Engineer: A tyrosine sits beside a proline in a loop at this site, on a cytosolic protein from Bacillaceae. The target sequence is: MSFFRALTTRYSKQCETKENHPDSDLKTRYYKGSFNQVFQAAEEIFKGDSNCRVTSASKEHGEIAVEVKGNVPAFLIVTIITVKPYETAIDMNISTEKFSLAGIHGALKSKLLSFYKKFDERFTYIGSGKHAE

The starting binder is an antibody Fv: VH: DVQLQESGPSLVKPSQTLSLTCSVTGDPSLVLLLSWIRKFPGNRLEYMGYVVRRGNPEYNPSLKSRISITRDTSKNQYYLDLNSVTTEDTATYYCANEEPDYWGQGTLVTVSA VL: DIVLTQSPATLSVTPGNSVSLSCRASQSVGKDLHWYQQKSHESPRLLIKFGSTLVSGIPSRFSGSGSGTDFTLSINSVETEDFGMYFCQQVGKLPLTFGGGTKLEIK

Modelled complex:
Amino acid sequence: MSFFRALTTRYSKQCETKENHPDSDLKTRYYKGSFNQVFQAAEEIFKGDSNCRVTSASKEHGEIAVEVKGNVPAFLIVTIITVKPYETAIDMNISTEKFSLAGIHGALKSKLLSFYKKFDERFTYIGSGKHAE
Amino acid sequence: DVQLQESGPSLVKPSQTLSLTCSVTGDPSLVLLLSWIRKFPGNRLEYMGYVVRRGNPEYNPSLKSRISITRDTSKNQYYLDLNSVTTEDTATYYCANEEPDYWGQGTLVTVSA
Amino acid sequence: DIVLTQSPATLSVTPGNSVSLSCRASQSVGKDLHWYQQKSHESPRLLIKFGSTLVSGIPSRFSGSGSGTDFTLSINSVETEDFGMYFCQQVGKLPLTFGGGTKLEIK
């Protein structure tokens, strides 16, 4: 059991990706890259962002925990899983303790999608929801 | 940093099962996908298949009826079984990571009566 | 399966000269092609990934070019330690496949 999952269950507002998400923007995204390439890129992206602080990274579990600063302070869990040689999935779960006024989920979604855009710039995007359950 | 090492018999008789072990030492997080690759006499390389550390294996269709790749994650070991071997299965067998940029030293297996 | 055809099969060269090795794919692999060196009794060593990206620790005299179906590995000023086998590998479609190799030998 990942200790990061325990952290995210404490927060009242979240936006997550998954294989069969009803919102097509929030389906799990797949990239052409090895696990090591994608994980290294994720660390570089988040460590290089002045609004982000990597609080932990575990290659063994394919997980990176990030504190996201800004108007909507948030916690981000990035999960990286290689399913075939050079086919690597990236899932994200972003959450906040900030009290919900209009647009809080939309702000979380917008931030999550901005992180996917950074991965799109580094790797060929090869699909989403490829292994929907 | 990670090291991969193949082990198993160097001689197998035709019709038997070839069984090899790949042991992973050092940083196992560098090997989340383990491949088996063989090199025939005459320098031809064949990608045999892979297994993801937390997933199912997938095999080269040319071997699918005879090959099994398994793992024991508690021991950081991966296994290759190739059934019903013939002399055409004589090769040097390697285990390797995903890229692959980490390779074992290879083990020569001779199939001979 | 994607067939990779390497040419020439054998290339004899005097150290100090430059060489180019060819790999042609039976269908497009984009830039999804790797180059390996394998010396006698050693494991393959990755030199170039994704057509043209030099792997850290590999000498800069090695370079890769091409995309789609035609790829080239170039060695500028061959050194004595460069002799051995060179293989291309496509990583674009399963099953992953290798070329038949080019043997680089001393003239």

How do they meet?

Analyst: That loop, Pro85 and Tyr86, contacts both antibody chains, with Ser34, Phe35 and Lys59 also in the interface. Numbering is sequential along each chain; binder residues are labelled heavy or light, and the rest are the target's. All structures and outcomes here are computed predictions, so real binding may differ. Each step is compared with the reference, the best design so far.

Engineer: Heavy Leu33 rests against Lys84 and Pro85, and light Phe50 against Tyr86. What would you expect from heavy L33F with light F50L?

Analyst: Expect much weaker predicted binding. No reliable pose emerges. Phenylalanine may crowd the loop, or leucine may cover Tyr86 less well than a ring does.

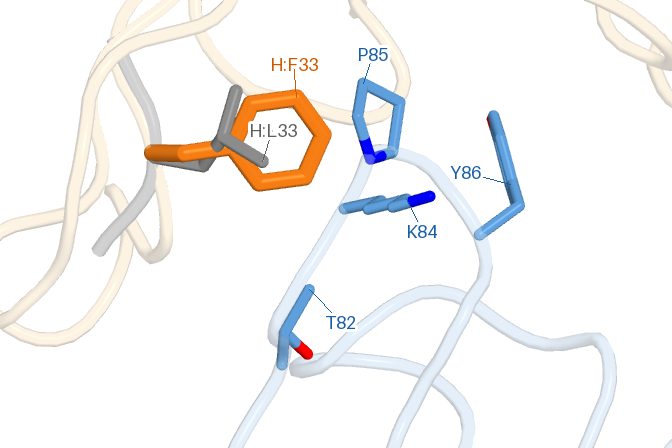
Heavy L33F overlaid on the reference pose near Lys84 and Pro85, with the old side chain gray, the new one orange and target residues blue. Here and below, any dashes link polar atoms that lie close in one sampled model; the text follows the consensus of the predictions, so the two can differ.

Engineer: Heavy Val52 grazes Thr82 and Val83, while heavy Arg53 has no lasting contact. Do heavy V52T and R53Y impair binding?

Analyst: Yes, severely, in the prediction. The complex has no dependable arrangement, and such faint original contacts don't explain why.

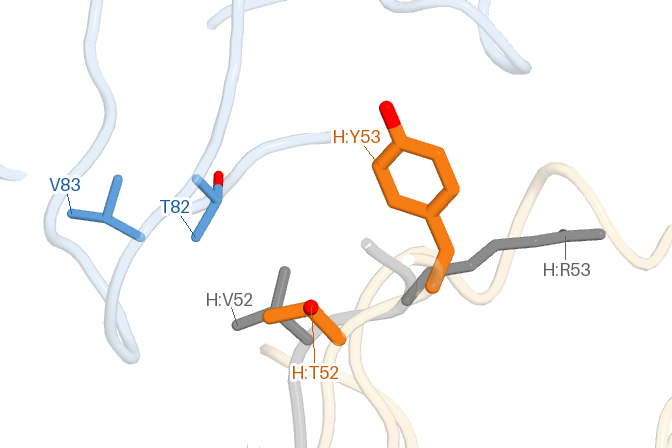
Heavy V52T and R53Y overlaid on the reference pose beside Thr82 and Val83.

Engineer: Heavy Leu30 just reaches Asn36 and Lys59, and heavy Leu32 lies against Phe35. Is heavy L30S with L32K better, worse or the same?

Analyst: Better, as modelled, so the pair enters the reference. Heavy Ser30 hydrogen-bonds to Asn36 through its own backbone. Heavy Lys32 keeps the Phe35 contact and hydrogen-bonds to the backbone of Lys59 and Glu60, while heavy Asp27 gains a salt bridge to Lys59. Light Val91 loses its hydrogen bond to target Lys32. Lysine plausibly suits this spot because its hydrocarbon stem can pack while its amine reaches carbonyls, though either substitution could drive the gain.

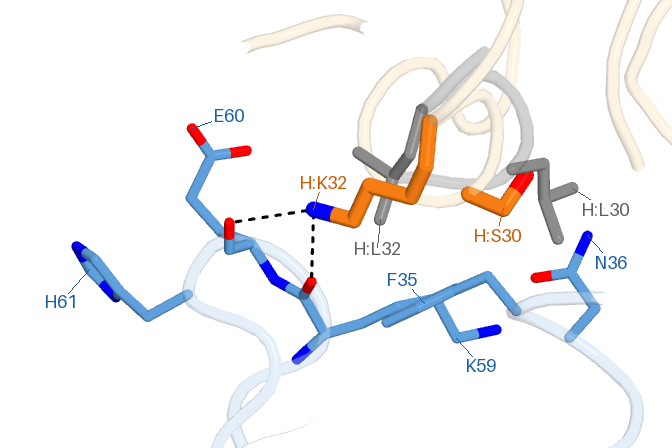
Heavy L30S and L32K with Phe35, Asn36, Lys59 and Glu60.

Engineer: Heavy Ser29 touches Lys59 and Glu60. Heavy Glu98 sits against Ser34, Thr82 and Pro85 and hydrogen-bonds to the backbone of Phe35 and Tyr86. Do heavy S29R and E98Y compromise binding?

Analyst: Yes, the predicted loss is large. Heavy Arg29 forms a salt bridge with Glu60, but heavy Arg53 loses its own bridge there. Heavy Tyr98 contacts Pro85 and Tyr86 and keeps only the Tyr86 backbone bond. A single hydroxyl probably cannot link two loops as the carboxylate does.

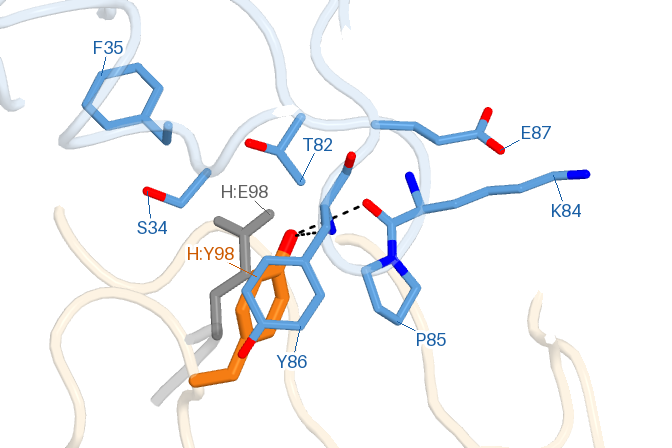
Heavy E98Y among Ser34, Phe35, Pro85 and Tyr86.

Engineer: Heavy Lys32 and heavy Glu98 each bond to two target backbone positions. Would ordering heavy K32I with E98F give me a better binder?

Analyst: No, a far worse one by prediction. Heavy Ile32 still meets Phe35, and heavy Phe98 lies against Pro85 and Tyr86, but neither side chain can hydrogen-bond. Nonpolar contact seems a poor replacement for those bonds.

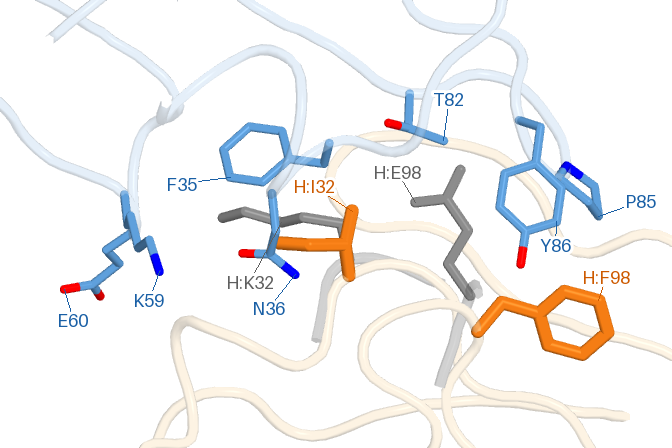
Heavy K32I and E98F with Phe35, Lys59, Glu60, Pro85 and Tyr86.

Engineer: Heavy Ser30 has its backbone bond to Asn36, and heavy Glu98 links Phe35 and Tyr86. What should I expect from heavy S30H with E98D?

Analyst: Expect much weaker binding from the model. Heavy His30 loses the Asn36 bond and only brushes Lys59. Heavy Asp98 makes glancing contacts and neither backbone bond. It keeps the charge but is one carbon shorter, which suggests reach matters.

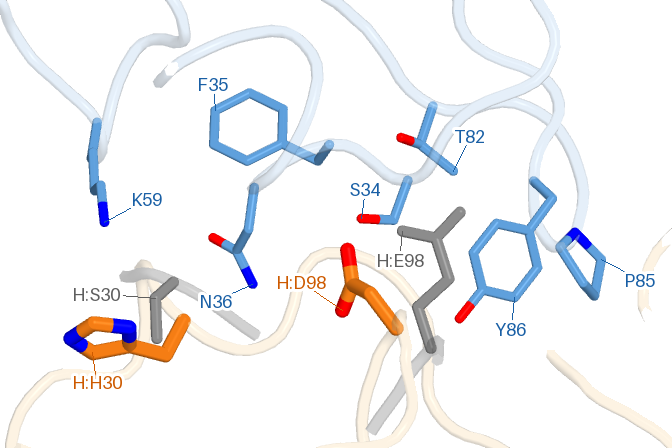
Heavy S30H and E98D with Phe35, Asn36, Lys59 and Tyr86.

Engineer: Light Leu94 skims Lys84. Does light L94I impair binding when combined with heavy E98K, which replaces the glutamate bonded to Phe35 and Tyr86?

Analyst: Yes, predicted binding falls sharply, with no trustworthy pose. The charge reversal is the likelier cause, since lysine's amine cannot accept hydrogen bonds from backbone NH groups.

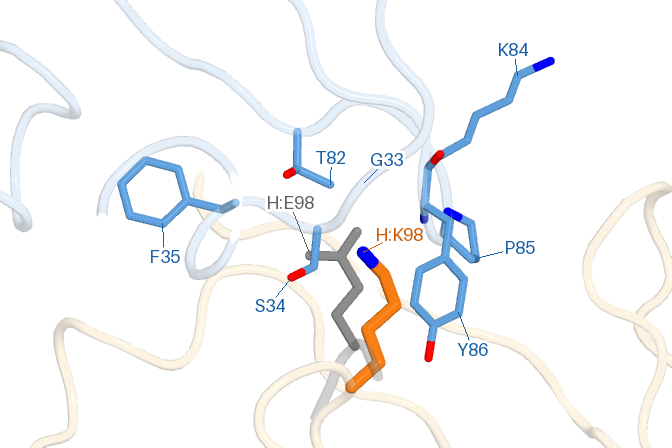
Heavy E98K near Ser34, Phe35, Pro85 and Tyr86.

Engineer: Heavy Val52 now rests on Val83, and light Val91 has no consistent contact. Is heavy V52I with light V91E better, worse or the same?

Analyst: Far worse, as computed. Heavy Ile52 adds contact with Thr82, and light Glu91 presses against Tyr86, but light His34 loses its hydrogen bond to that tyrosine. A partly buried charge beside the ring may be the cost.

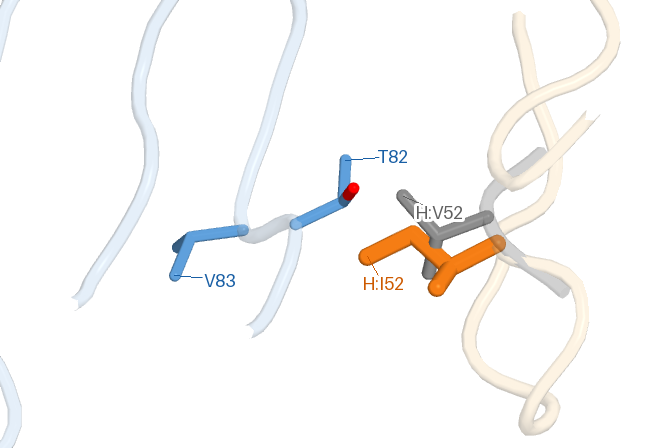
Heavy V52I beside Thr82 and Val83.

Engineer: Heavy Leu33 and heavy Tyr50 both cover Lys84 and Pro85. Do heavy L33R and Y50R compromise binding?

Analyst: Yes, heavily, according to the prediction, which settles on no credible pose. Two positive charges near Lys84 could repel it while removing nonpolar cover from Pro85.

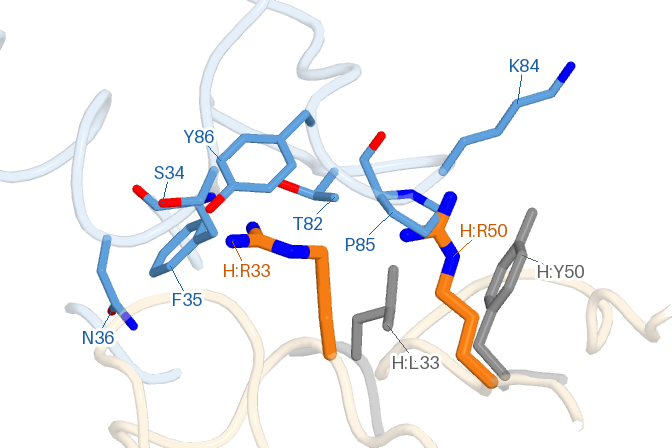
Heavy L33R and Y50R overlaid on the reference pose near Lys84 and Pro85.

Engineer: Heavy Ser29 touches Lys59 and Glu60, and light Gly92 has no regular partner. Would ordering heavy S29A with light G92K give me a better binder?

Analyst: Yes, a better one in the model, and both carry forward. Heavy Ala29 keeps the same contacts, light Lys92 just grazes target Lys32, and light Val91 regains its backbone bond to that lysine. The restored bond may help, but the contacts don't reveal which substitution matters.

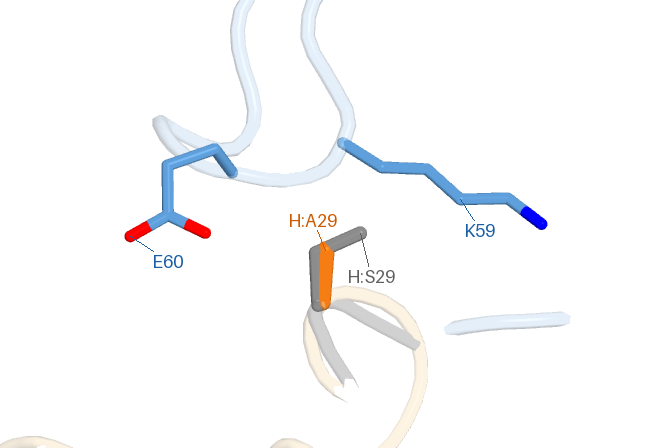
Heavy S29A beside Lys59 and Glu60.

Engineer: Heavy Pro57 makes no steady contact, and light Leu96 rests on Pro85. What would you expect from heavy P57A with light L96Y?

Analyst: Expect stronger predicted binding; this becomes the reference. Heavy Ala57 still has no partner, while light Tyr96 lies against Pro85. Heavy Glu99 gains a hydrogen bond to Asn36, although the bonds from light His34 to Tyr86 and light Val91 to target Lys32 disappear. Aromatic rings often pack well on proline, which may explain the gain, but a change in heavy-chain loop flexibility could contribute.

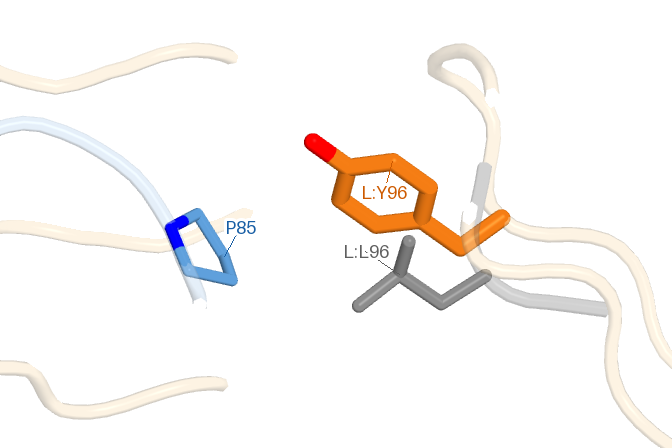
Light L96Y against Pro85.

Engineer: Heavy Glu98 retains its two backbone bonds, and heavy Glu99 hydrogen-bonds to Ser34, Asn36 and, through its backbone, Tyr86. Do heavy E98R and E99H impair binding?

Analyst: Yes, the modelled drop is steep, and no convincing pose remains. Removing both carboxylates probably dismantles the network joining these parts of the target.

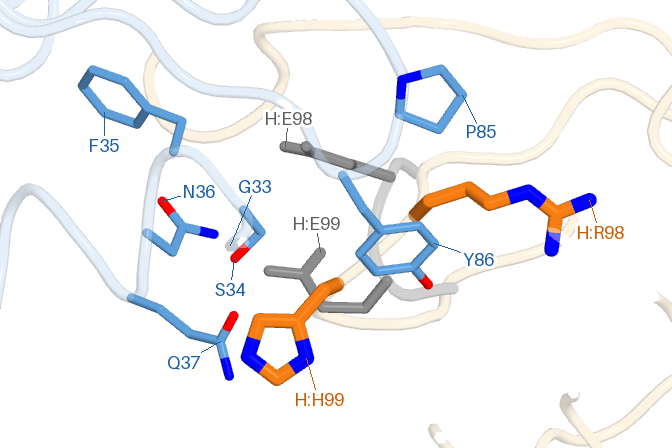
Heavy E98R and E99H near Ser34, Phe35, Asn36 and Tyr86.

Engineer: Heavy Tyr50 covers Lys84 and Pro85, and heavy Glu98 bonds to Phe35 and Tyr86. Is heavy Y50F with E98P better, worse or the same?

Analyst: Much worse, by prediction. Heavy Phe50 preserves the packing. Heavy Pro98 contacts Pro85 and Tyr86 and bonds to Tyr86 through its own backbone, but the Phe35 link is gone, as is heavy Glu99's bond to Tyr86. That points toward the proline, without clearing the phenylalanine.

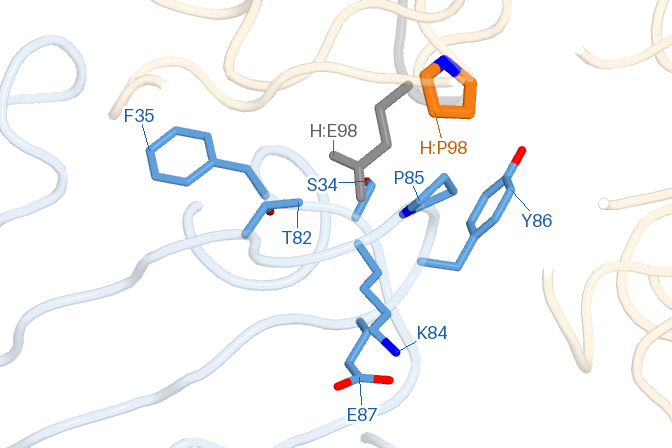
Heavy E98P among Ser34, Phe35, Pro85 and Tyr86.

Engineer: Do heavy L33D and Y50L, replacing the pair that rests on Lys84 and Pro85, compromise binding?

Analyst: Yes, computed binding is far weaker, with no reliable placement. Aspartate might in principle pair with Lys84, but this patch appears to prefer broad nonpolar contact, which both substitutions reduce.

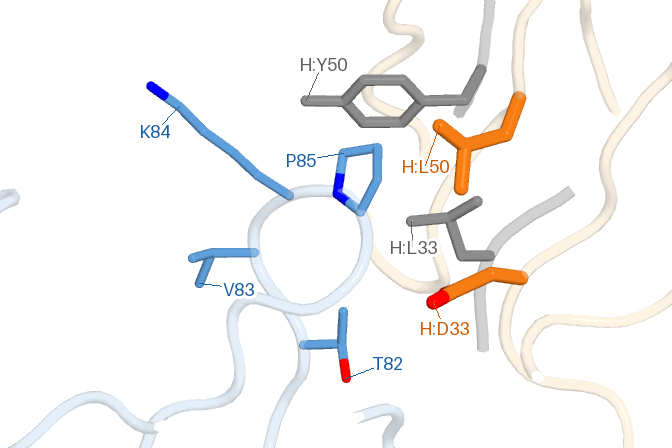
Heavy L33D and Y50L near Lys84 and Pro85.

Engineer: Heavy Ser30 bonds to Asn36, and heavy Glu98 to Phe35 and Tyr86. Would ordering heavy S30N with E98S give me a better binder?

Analyst: No, it is predicted to be far worse. Heavy Asn30 keeps the Asn36 bond and adds one to Lys59, though heavy Asp27 loses its salt bridge there. Heavy Ser98 merely touches Tyr86. Serine is probably too short to link the two backbone positions.

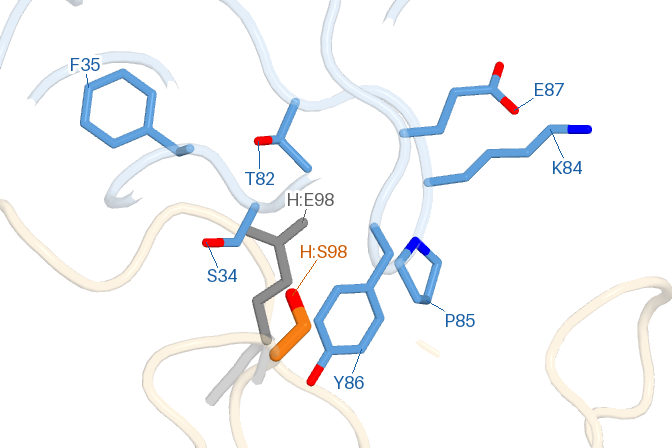
Heavy E98S among Ser34, Phe35, Pro85 and Tyr86.

Engineer: What should I expect from heavy S30T with Y50K, given the serine's bond to Asn36 and the tyrosine's packing on Lys84 and Pro85?

Analyst: Expect much weaker predicted binding, without a dependable pose. Lysine removes the ring and brings a like charge toward Lys84, a plausible cause, though threonine's branching may also matter.

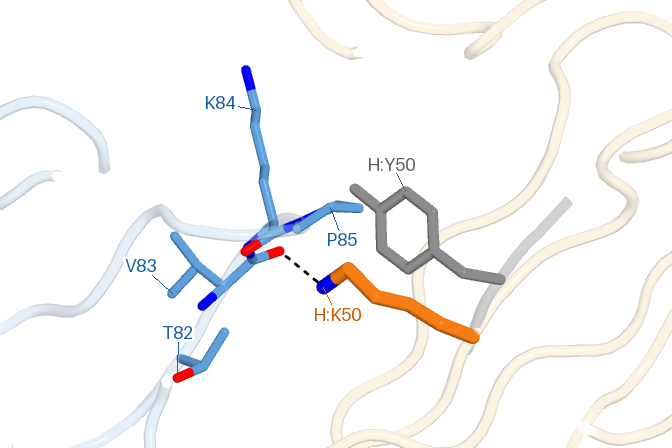
Heavy Y50K near Lys84 and Pro85.

Engineer: Which design comes out best overall?

Analyst: The one carrying heavy S29A, L30S, L32K and P57A with light G92K and L96Y. Its modelled interface is confident, and its predicted binding is far better than the start's. Its sequence is: VH: DVQLQESGPSLVKPSQTLSLTCSVTGDPASVKLLSWIRKFPGNRLEYMGYVVRRGNAEYNPSLKSRISITRDTSKNQYYLDLNSVTTEDTATYYCANEEPDYWGQGTLVTVSA VL: DIVLTQSPATLSVTPGNSVSLSCRASQSVGKDLHWYQQKSHESPRLLIKFGSTLVSGIPSRFSGSGSGTDFTLSINSVETEDFGMYFCQQVKKLPYTFGGGTKLEIK

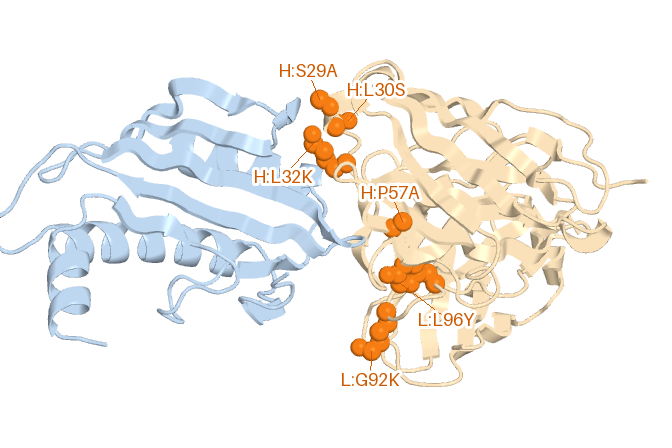
The whole final complex, with the target pale blue, the binder pale orange and side chains that differ from the start as orange spheres.

Engineer: What does this target want from a binder?

Analyst: The predictions favor glutamate at heavy 98, long enough to reach the backbone of both Phe35 and Tyr86, with heavy Glu99 bonding to Ser34 and Asn36. Around Lys84, Pro85 and Tyr86 they favor nonpolar and aromatic cover from heavy Leu33, heavy Tyr50, light Phe50 and light Tyr96. Toward Lys59 and Glu60 they favor lysine at heavy 32, with small residues at heavy 29 and 30. Salt bridges complete the rim: heavy Asp27 to Lys59, heavy Arg53 to Glu60, heavy Glu58 to Lys84 and light Asp32 to target Lys32.

They argue against shortening heavy Glu98, reversing its charge or trading it for a ring, and against charges at heavy 33, heavy 50 or light 91. Since every substitution comes paired with another, these preferences remain inferences, with heavy Glu98 the best supported.